# Designing a minibinder against a bacterial HIT family hydrolase

This site asks a small protein to do two kinds of chemistry at once. An extended stretch near the target's N-terminus offers backbone groups that need hydrogen-bond partners, while the neighbouring helices and loops offer hydrophobic surface edged with charges. The target is a bacterial hydrolase of the HIT family, and the binder is a 67-residue protein with one helix and three strands.

Target sequence: MSDEWERIYTPHRMVYLRGGKKPKTTDAGDDCPFCVAPELPLDEGLVFARGQEVFGVLNLYPYNSGHVMICPYRHVADYPDLTPSEVAELGAFSQRSMRILRQVATAQGFNLGMNQGALSGAGIAGHLHQHVIPRWGGDTNFMPIIGQTKVIPQVLEETRNLLSQAWDDGVGIAPEGSA

Starting binder: GFTKQQIEFAILSAAERIDFDALQDGDQRSIELERVHDGKRYRLKITFIYDGKTDEVEFLHVEQREL

The two are predicted to dock like this:
Amino acid sequence: MSDEWERIYTPHRMVYLRGGKKPKTTDAGDDCPFCVAPELPLDEGLVFARGQEVFGVLNLYPYNSGHVMICPYRHVADYPDLTPSEVAELGAFSQRSMRILRQVATAQGFNLGMNQGALSGAGIAGHLHQHVIPRWGGDTNFMPIIGQTKVIPQVLEETRNLLSQAWDDGVGIAPEGSA
Amino acid sequence: GFTKQQIEFAILSAAERIDFDALQDGDQRSIELERVHDGKRYRLKITFIYDGKTDEVEFLHVEQREL
Repeated sequence: MSDEWERIYTPHRMVYLRGGKKPKTTDAGDDCPFCVAPELPLDEGLVFARGQEVFGVLNLYPYNSGHVMICPYRHVADYPDLTPSEVAELGAFSQRSMRILRQVATAQGFNLGMNQGALSGAGIAGHLHQHVIPRWGGDTNFMPIIGQTKVIPQVLEETRNLLSQAWDDGVGIAPEGSA
Repeated sequence: GFTKQQIEFAILSAAERIDFDALQDGDQRSIELERVHDGKRYRLKITFIYDGKTDEVEFLHVEQREL
């Protein structure tokens, strides 16, 4: 019986165009895209969460669906230069992003990290960004190597909408008395 | 079972995997993902149809099978 297919969902008009309008942060030119993103409208900057000192934004070139970054608003390159409150909020937003991705996307694991300095391979070395990359079993044959990194802007916008709605609905807030 | 949000996120994940260059007008294809719910492993089969005239895919349904 478990080897039979069961229909569980029929989407209503989920249609995706190949290509489309790219997010405005790709047009930052010489400006720092992490400085620009929180100043843009939500559907253009791909920001899904805003804190006092940090914000959450989708990665434009994700390794996996739901790849996000937690960034300070302040243009700061070096982790030791963060204030204690920036460090605390960056950690809290990373934790909450993980709880949200577990709940709304059934993520089974995560890679967490940041590249500091130009020699570490950071794409934007002048502005710290904490990567949060969700992982699922069975997706290990997803090859990032060959290189049709065709970004579908609608998919990024809808992913942002799902994460933002979960954030605004209180998903991932630690239960009272934890930690 | 899987919530609507979890299924919609899986559809978004499937959409990211579509190789549009491999599609012909009218193709109906499926992408399979593995997901875990309540400690049980499932295969999700996410079916779409390609309209070569508009260069669009439309998702038709999601099916599950316990592994």

All structures and binding outcomes described here come from computer prediction, not from measurement.

At the start, the binder's strand 3 pairs with the target's extended stretch, and its helix lies against the hydrophobic surface. Each design adds binder mutations to the current lead, the best design so far, and is compared with it.

## The helix face and the sheet beside it

What happens with F9->L/E32->A/R65->K? The design is expected to be a much weaker binder, and the model cannot place it reliably. In the current lead, F9 sits among target S65, L101, A105, W136, T159 and L162, while E32 and R65 both touch target W5. Leucine may fill that pocket less well than an aromatic ring, but the three mutations cannot be judged separately.

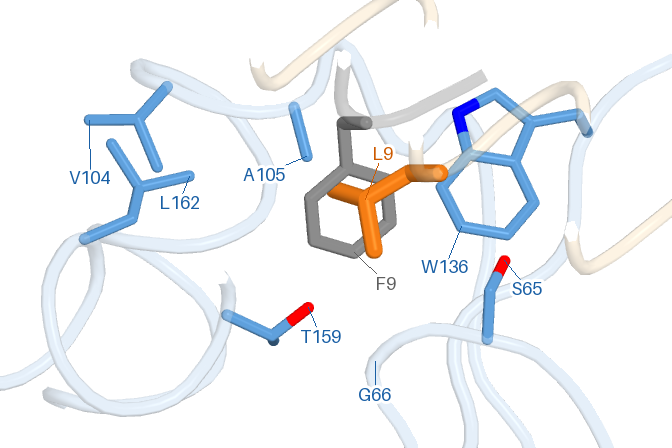
F9->L beside target S65, A105, W136 and L162, with the old side chain gray, the new one orange and target residues blue. Here and below, any dashes link polar atoms that lie close in one sampled model; the description keeps to bonds found in a majority of the models.

How does K45->R, on strand 2, fare? Predicted binding is essentially unchanged. Arginine lies against target W5 as lysine does. Both are long and positively charged, which probably lets either rest on the indole ring.

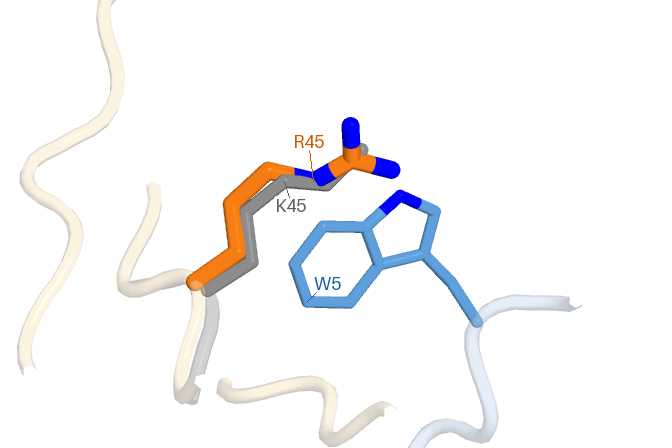
K45->R beside target W5.

What does R17->Y do at the end of the helix? The modelled interface is about as good as before. The binder gives up a salt bridge to target D139, and the tyrosine meets target F142 and I146 instead. Hydrophobic contact appears to make up for the lost charge pair.

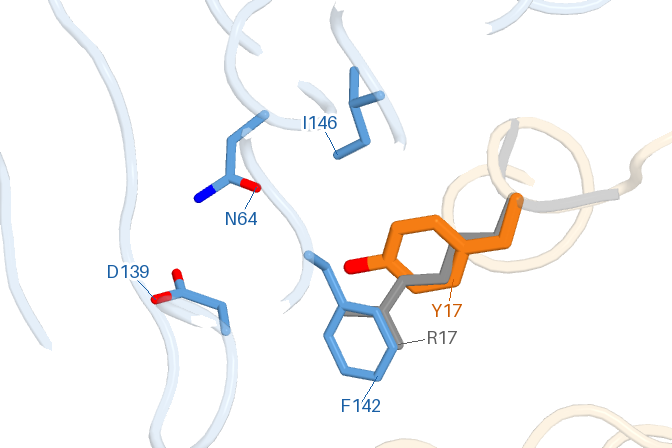
R17->Y with target N64, D139, F142 and I146.

What comes of F59->Y, on strand 3? It is expected to make little difference. The backbone hydrogen bond to target M14 survives, while the side chain exchanges contact with target Y16 for T10 and M14. Elsewhere, binder E8 loses its hydrogen bond to target Y9, with no net penalty.

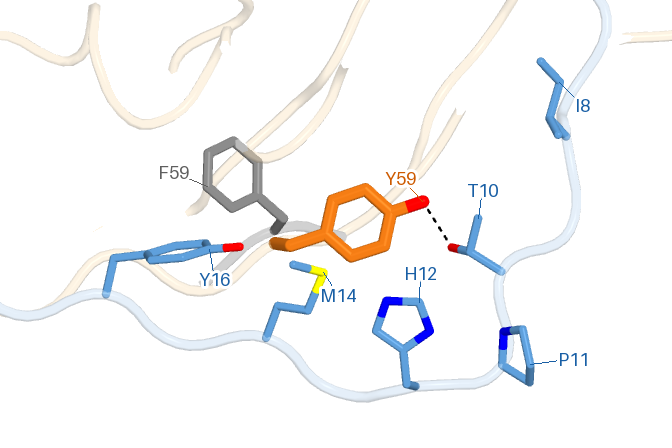
F59->Y with target T10, M14, Y16 and their neighbours.

## Around target S65 and Q108

What is the effect of S13->N, in the middle of the helix? The design is predicted to bind about as well as the current lead. Asparagine still touches target S65 but lacks the serine's hydrogen bond to it, suggesting that this bond contributes little.

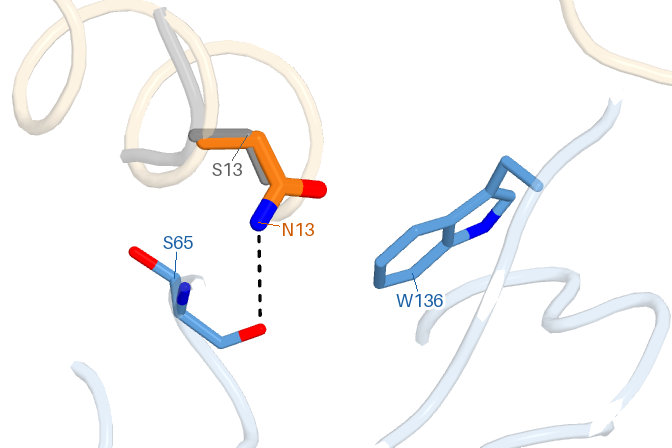
S13->N with target S65 and W136.

How does the interface respond to V36->S, on strand 1? In the model, it holds level. Valine rests against target Q108, whereas serine forms a hydrogen bond with it. A glutamine offers both a short carbon chain and a polar tip, which may explain why either works.

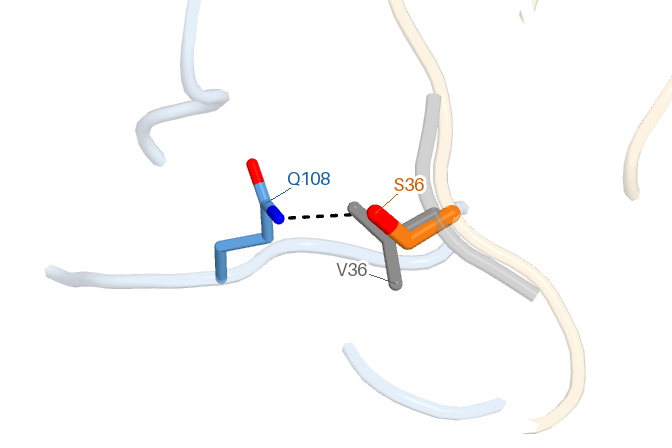
V36->S beside target Q108.

What follows from F9->M/E16->V/Q64->G? Together they are expected to hurt. M9 reaches target V104, A105 and L162 but lacks the ring's contacts with S65, L101, W136 and T159. V16 loses the hydrogen bond to target S65 and only grazes I146 and V155. G64 keeps its backbone pairing with target E6 but has no side chain to cover I8. Any of these could contribute, so the starting design remains the current lead.

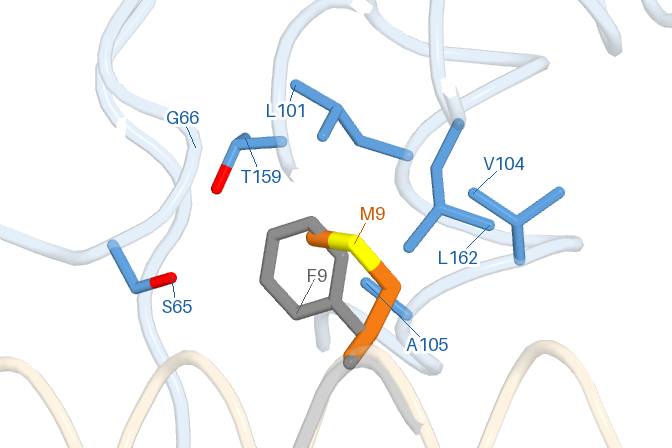
F9->M with target S65, L101, V104, A105, L162 and their neighbours.

## The helix and the paired strand

What does E8->K do in the helix? This design is expected to be a stronger binder, and it becomes the current lead. Glutamate forms a hydrogen bond with target Y9; lysine instead lays its chain against target M14 and L162. Its long hydrocarbon stem probably suits those residues, and a positive tip should be more welcome than a negative one near target E158.

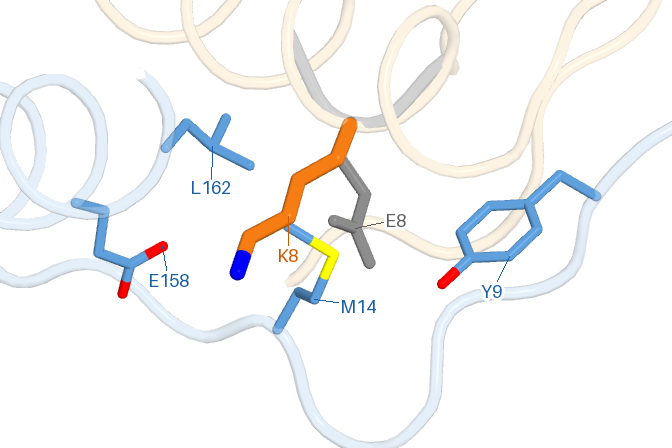
E8->K with target Y9, M14, E158 and L162.

How does E16->Q/F20->Q/R65->K compare? The modelled interface improves, and all three mutations are carried forward. Q16 drops the hydrogen bond to target S65 and only brushes P62 and S65. Q20 keeps the backbone hydrogen bond and contact with target R18, but not the phenylalanine's contact with I152. K65 stays beside target D3, E4 and W5 while leaving S2.

These contacts do not explain the gain, and no single mutation can be credited. Since R65->K also appears in the first design, it is unlikely to have caused that setback alone.

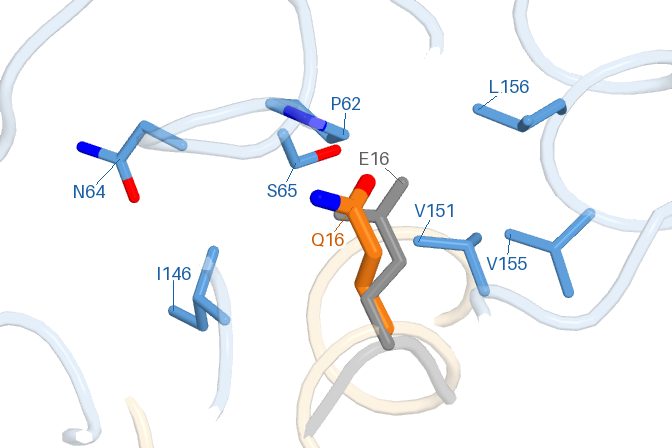
E16->Q with target P62, S65, V151, V155 and their neighbours.

What happens with K45->R/V57->L/Q64->L? The combination is expected to help, and it becomes the current lead. R45 stays on target W5. L57 makes a backbone hydrogen bond with target Y16, present in the starting design but absent from the preceding lead, where V57 only skims M14 and V15. L64 gives up a side-chain hydrogen bond to target E6 but keeps the backbone pairing and the contact with I8, a natural partner for leucine.

K45->R made little difference alone, so the strand 3 mutations are the likelier contributors, though neither is isolated. In this lead, binder Q16 settles against target I145, V151 and I152.

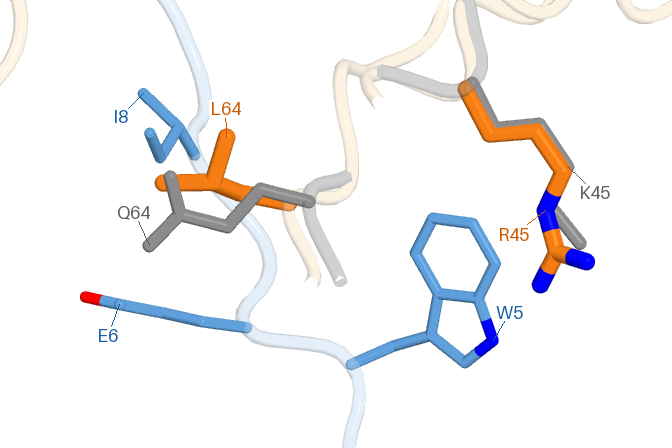
Q64->L and K45->R with target W5, E6 and I8.

## The binder's N-terminal end

What is the effect of K4->E? It is expected to hurt, so the lysine stays. Neither residue keeps a lasting contact with the target here, although binder Q5 loses its contact with target L162 and binder F48 its contact with target Y16. The cause may be indirect, perhaps a charge effect on how the helix sits.

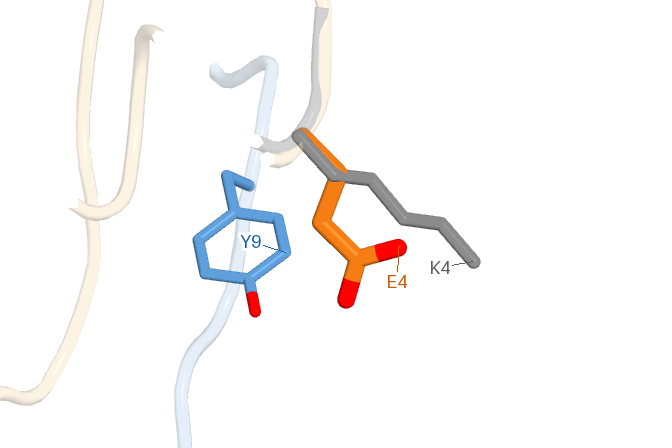
K4->E near target Y9.

What does F2->P do in the loop before the helix? The modelled interface deteriorates sharply. Phenylalanine lies against target T106, and proline finds no lasting partner. Farther away, binder Q16 loses its contact with target V151 and its hydrogen bond to the I152 backbone, and Q20 loses its backbone bond to target R18. Removing the ring or stiffening the loop may shift the whole helix.

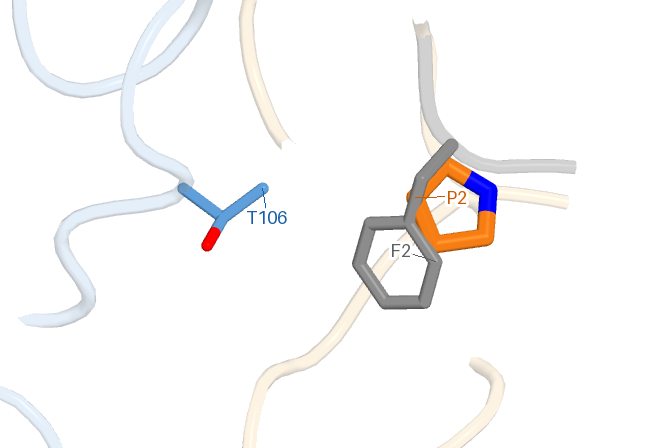
F2->P near target T106.

## The helix flanks and strand 3

How does A15->L/Q28->E/E63->L fare? The design is expected to be a weaker binder. L15 touches target V15 and V155 in place of Y16, and position 28 stays clear of the target. L63 still meets target W5 and R7 but cannot form the glutamate's salt bridge with R7. Binder K8 and I11 also leave target M14, and L12 leaves target Y16. The missing charge pair and crowding by L15 are both plausible causes.

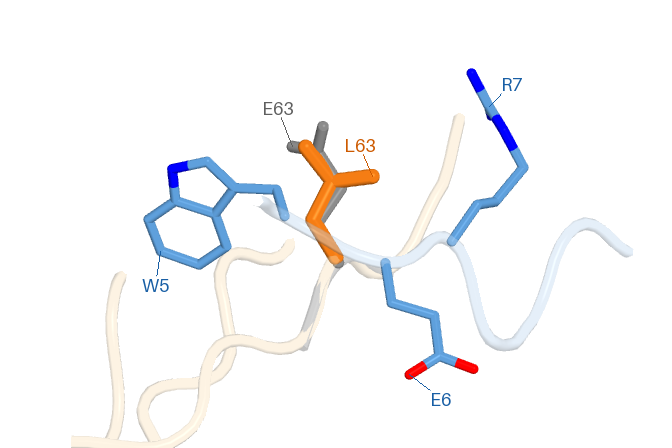
E63->L with target W5, E6 and R7.

What comes of S13->V/R35->W/K65->R? These mutations are expected to hurt badly. V13 trades the hydrogen bond to target S65 for contact with W136. W35 spreads from target W136 onto A105 and T106, and R65 adds target E4 to D3 and W5. Meanwhile, binder F2 loses target T106, and K8 and I11 lose target M14. The added bulk may displace the helix, so new local contacts need not mean a better fit.

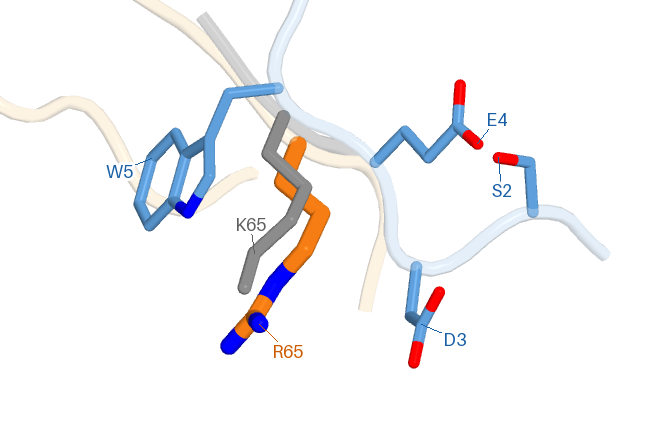
K65->R with target S2, D3, E4 and W5.

What does S13->A do? Predicted binding stays about the same, and the current lead is kept. Alanine cannot make the hydrogen bond to target S65 and hardly reaches it. As with asparagine, that loss seems cheap, so the missing bond probably does not explain the previous design's decline.

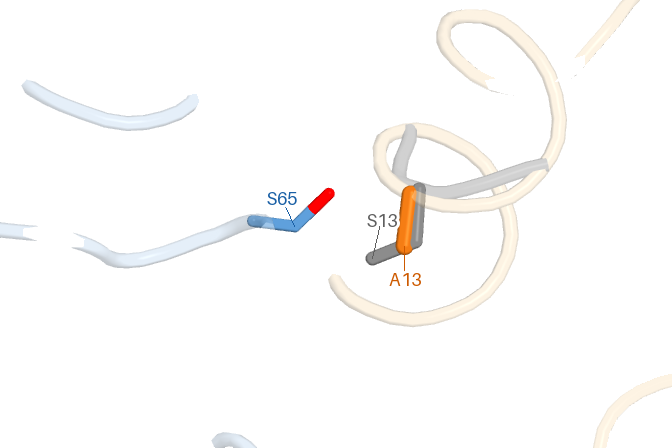
S13->A beside target S65.

How does I7->Q/V36->E/L57->T compare? The modelled interface deteriorates greatly. Q7 touches target I8 and Y9 where isoleucine only grazes I8. E36 forms a hydrogen bond with target Q108 in place of valine's nonpolar contact, and T57 keeps the backbone bond to target Y16. However, binder K8 leaves target M14, and Q16 loses its contact with target V151 and its bond to I152. Replacing three hydrophobic residues with polar ones may loosen the binder's own structure; the local contacts alone do not account for the drop.

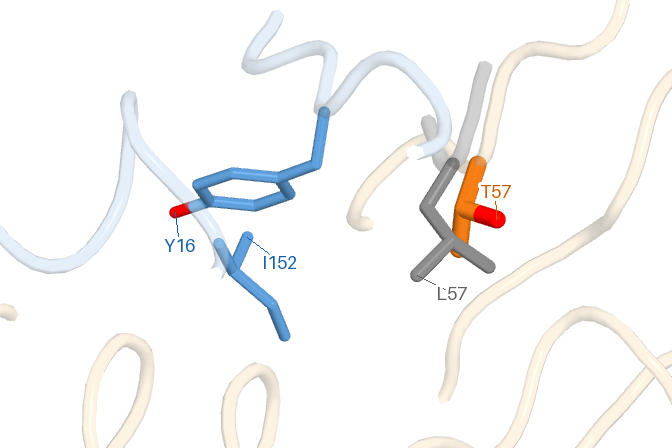
L57->T with target Y16 and I152.

What happens with L12->K/I18->L/V62->Q? The design is expected to be a far weaker binder, and no dependable binding arrangement emerges. In the current lead, L12 nestles among target Y16, V155 and E158, I18 just reaches target T149, and V62 pairs with the backbone of target I8. Putting a charge into L12's largely hydrophobic surroundings is a plausible cause, though the other mutations may share in it.

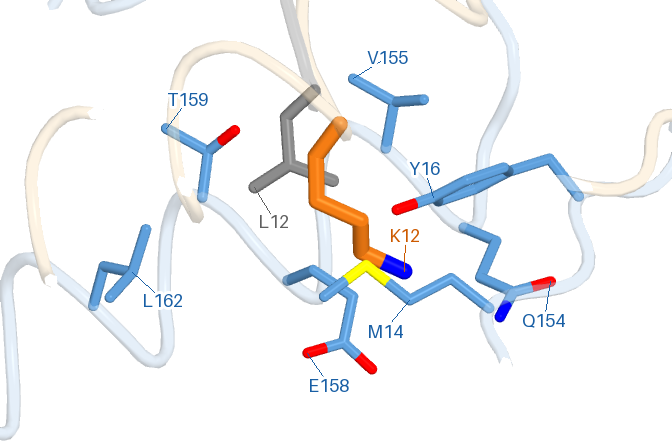
L12->K laid onto the earlier design's pose, with target M14, Y16, V155, E158 and their neighbours.

What follows from L23->Y/D55->W/L57->H? They are expected to hurt severely. Y23 loses leucine's faint contact with target R18. W55 lies against target R18 and G19 but lacks both the aspartate's salt bridge and its backbone bond to R18. H57 loses the backbone bond to target Y16 and only brushes V15 and L17. This end of the strand pairing appears to come undone, and binder K8 and I11 again leave target M14.

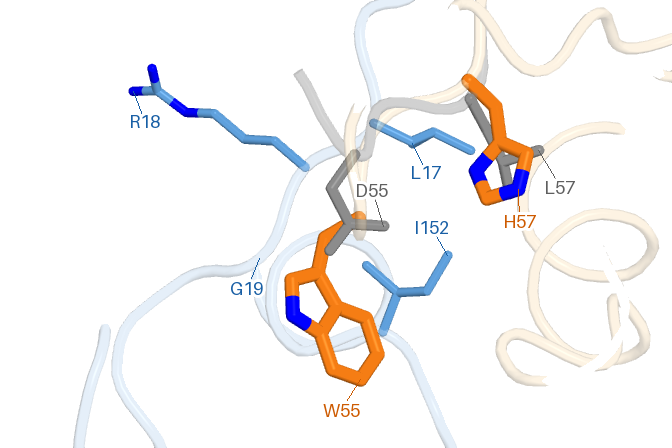
D55->W and L57->H with target L17, R18, G19 and I152, the old binder laid onto the new pose.

## The whole interface

The best design overall carries E8->K/E16->Q/F20->Q/K45->R/V57->L/Q64->L/R65->K. It is expected to be a much stronger binder than the starting design, and its interface is predicted with confidence.

Final binder: GFTKQQIKFAILSAAQRIDQDALQDGDQRSIELERVHDGKRYRLRITFIYDGKTDELEFLHVELKEL

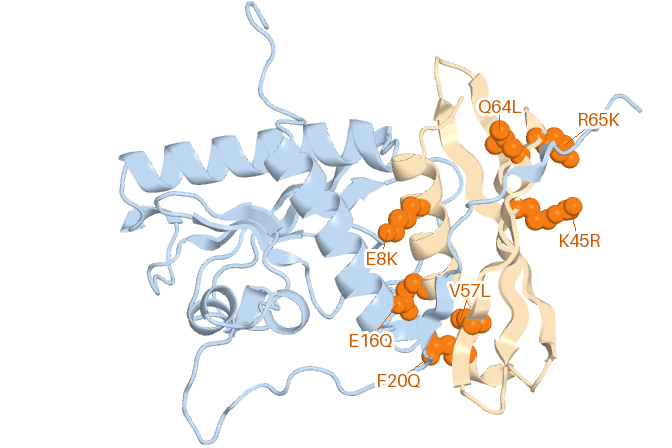
The final complex, with the target pale blue, the binder pale orange and the side chains that differ from the start shown as orange spheres.

The predictions favor a continuous strand pairing, from binder D55 at target R18, through L57, F59 and V62, to L64 at target E6. Hydrophobic side chains at binder positions 57 and 64 accompany the best result, as do acidic ones at 55 and 63, which meet target R18 and R7. Long, positive side chains at 43, 45 and 65 gather around target W5.

Along the helix, they favor an aromatic F9 in the pocket by target L101, A105 and W136, and a hydrophobic L12 against target Y16 and V155. Binder K8 covers target M14 and L162 and, in the final design, forms a salt bridge with E158. Neutral, polar Q16 and Q20 make hydrogen bonds to the target loop spanning T149 to I152. Single mutations give the clearest evidence, supporting phenylalanine over proline at binder position 2 and lysine over glutamate at 4 and 8.

There is room for variety at binder positions 13 (serine, asparagine or alanine), 17 (arginine or tyrosine), 36 (valine or serine) and 59 (phenylalanine or tyrosine). With less certainty, because the mutations came in groups, the predictions argue against replacing the ring at 9, placing a charge at 12, adding bulk at 15, 35 or 55, removing the acid at 63, or making 57 polar.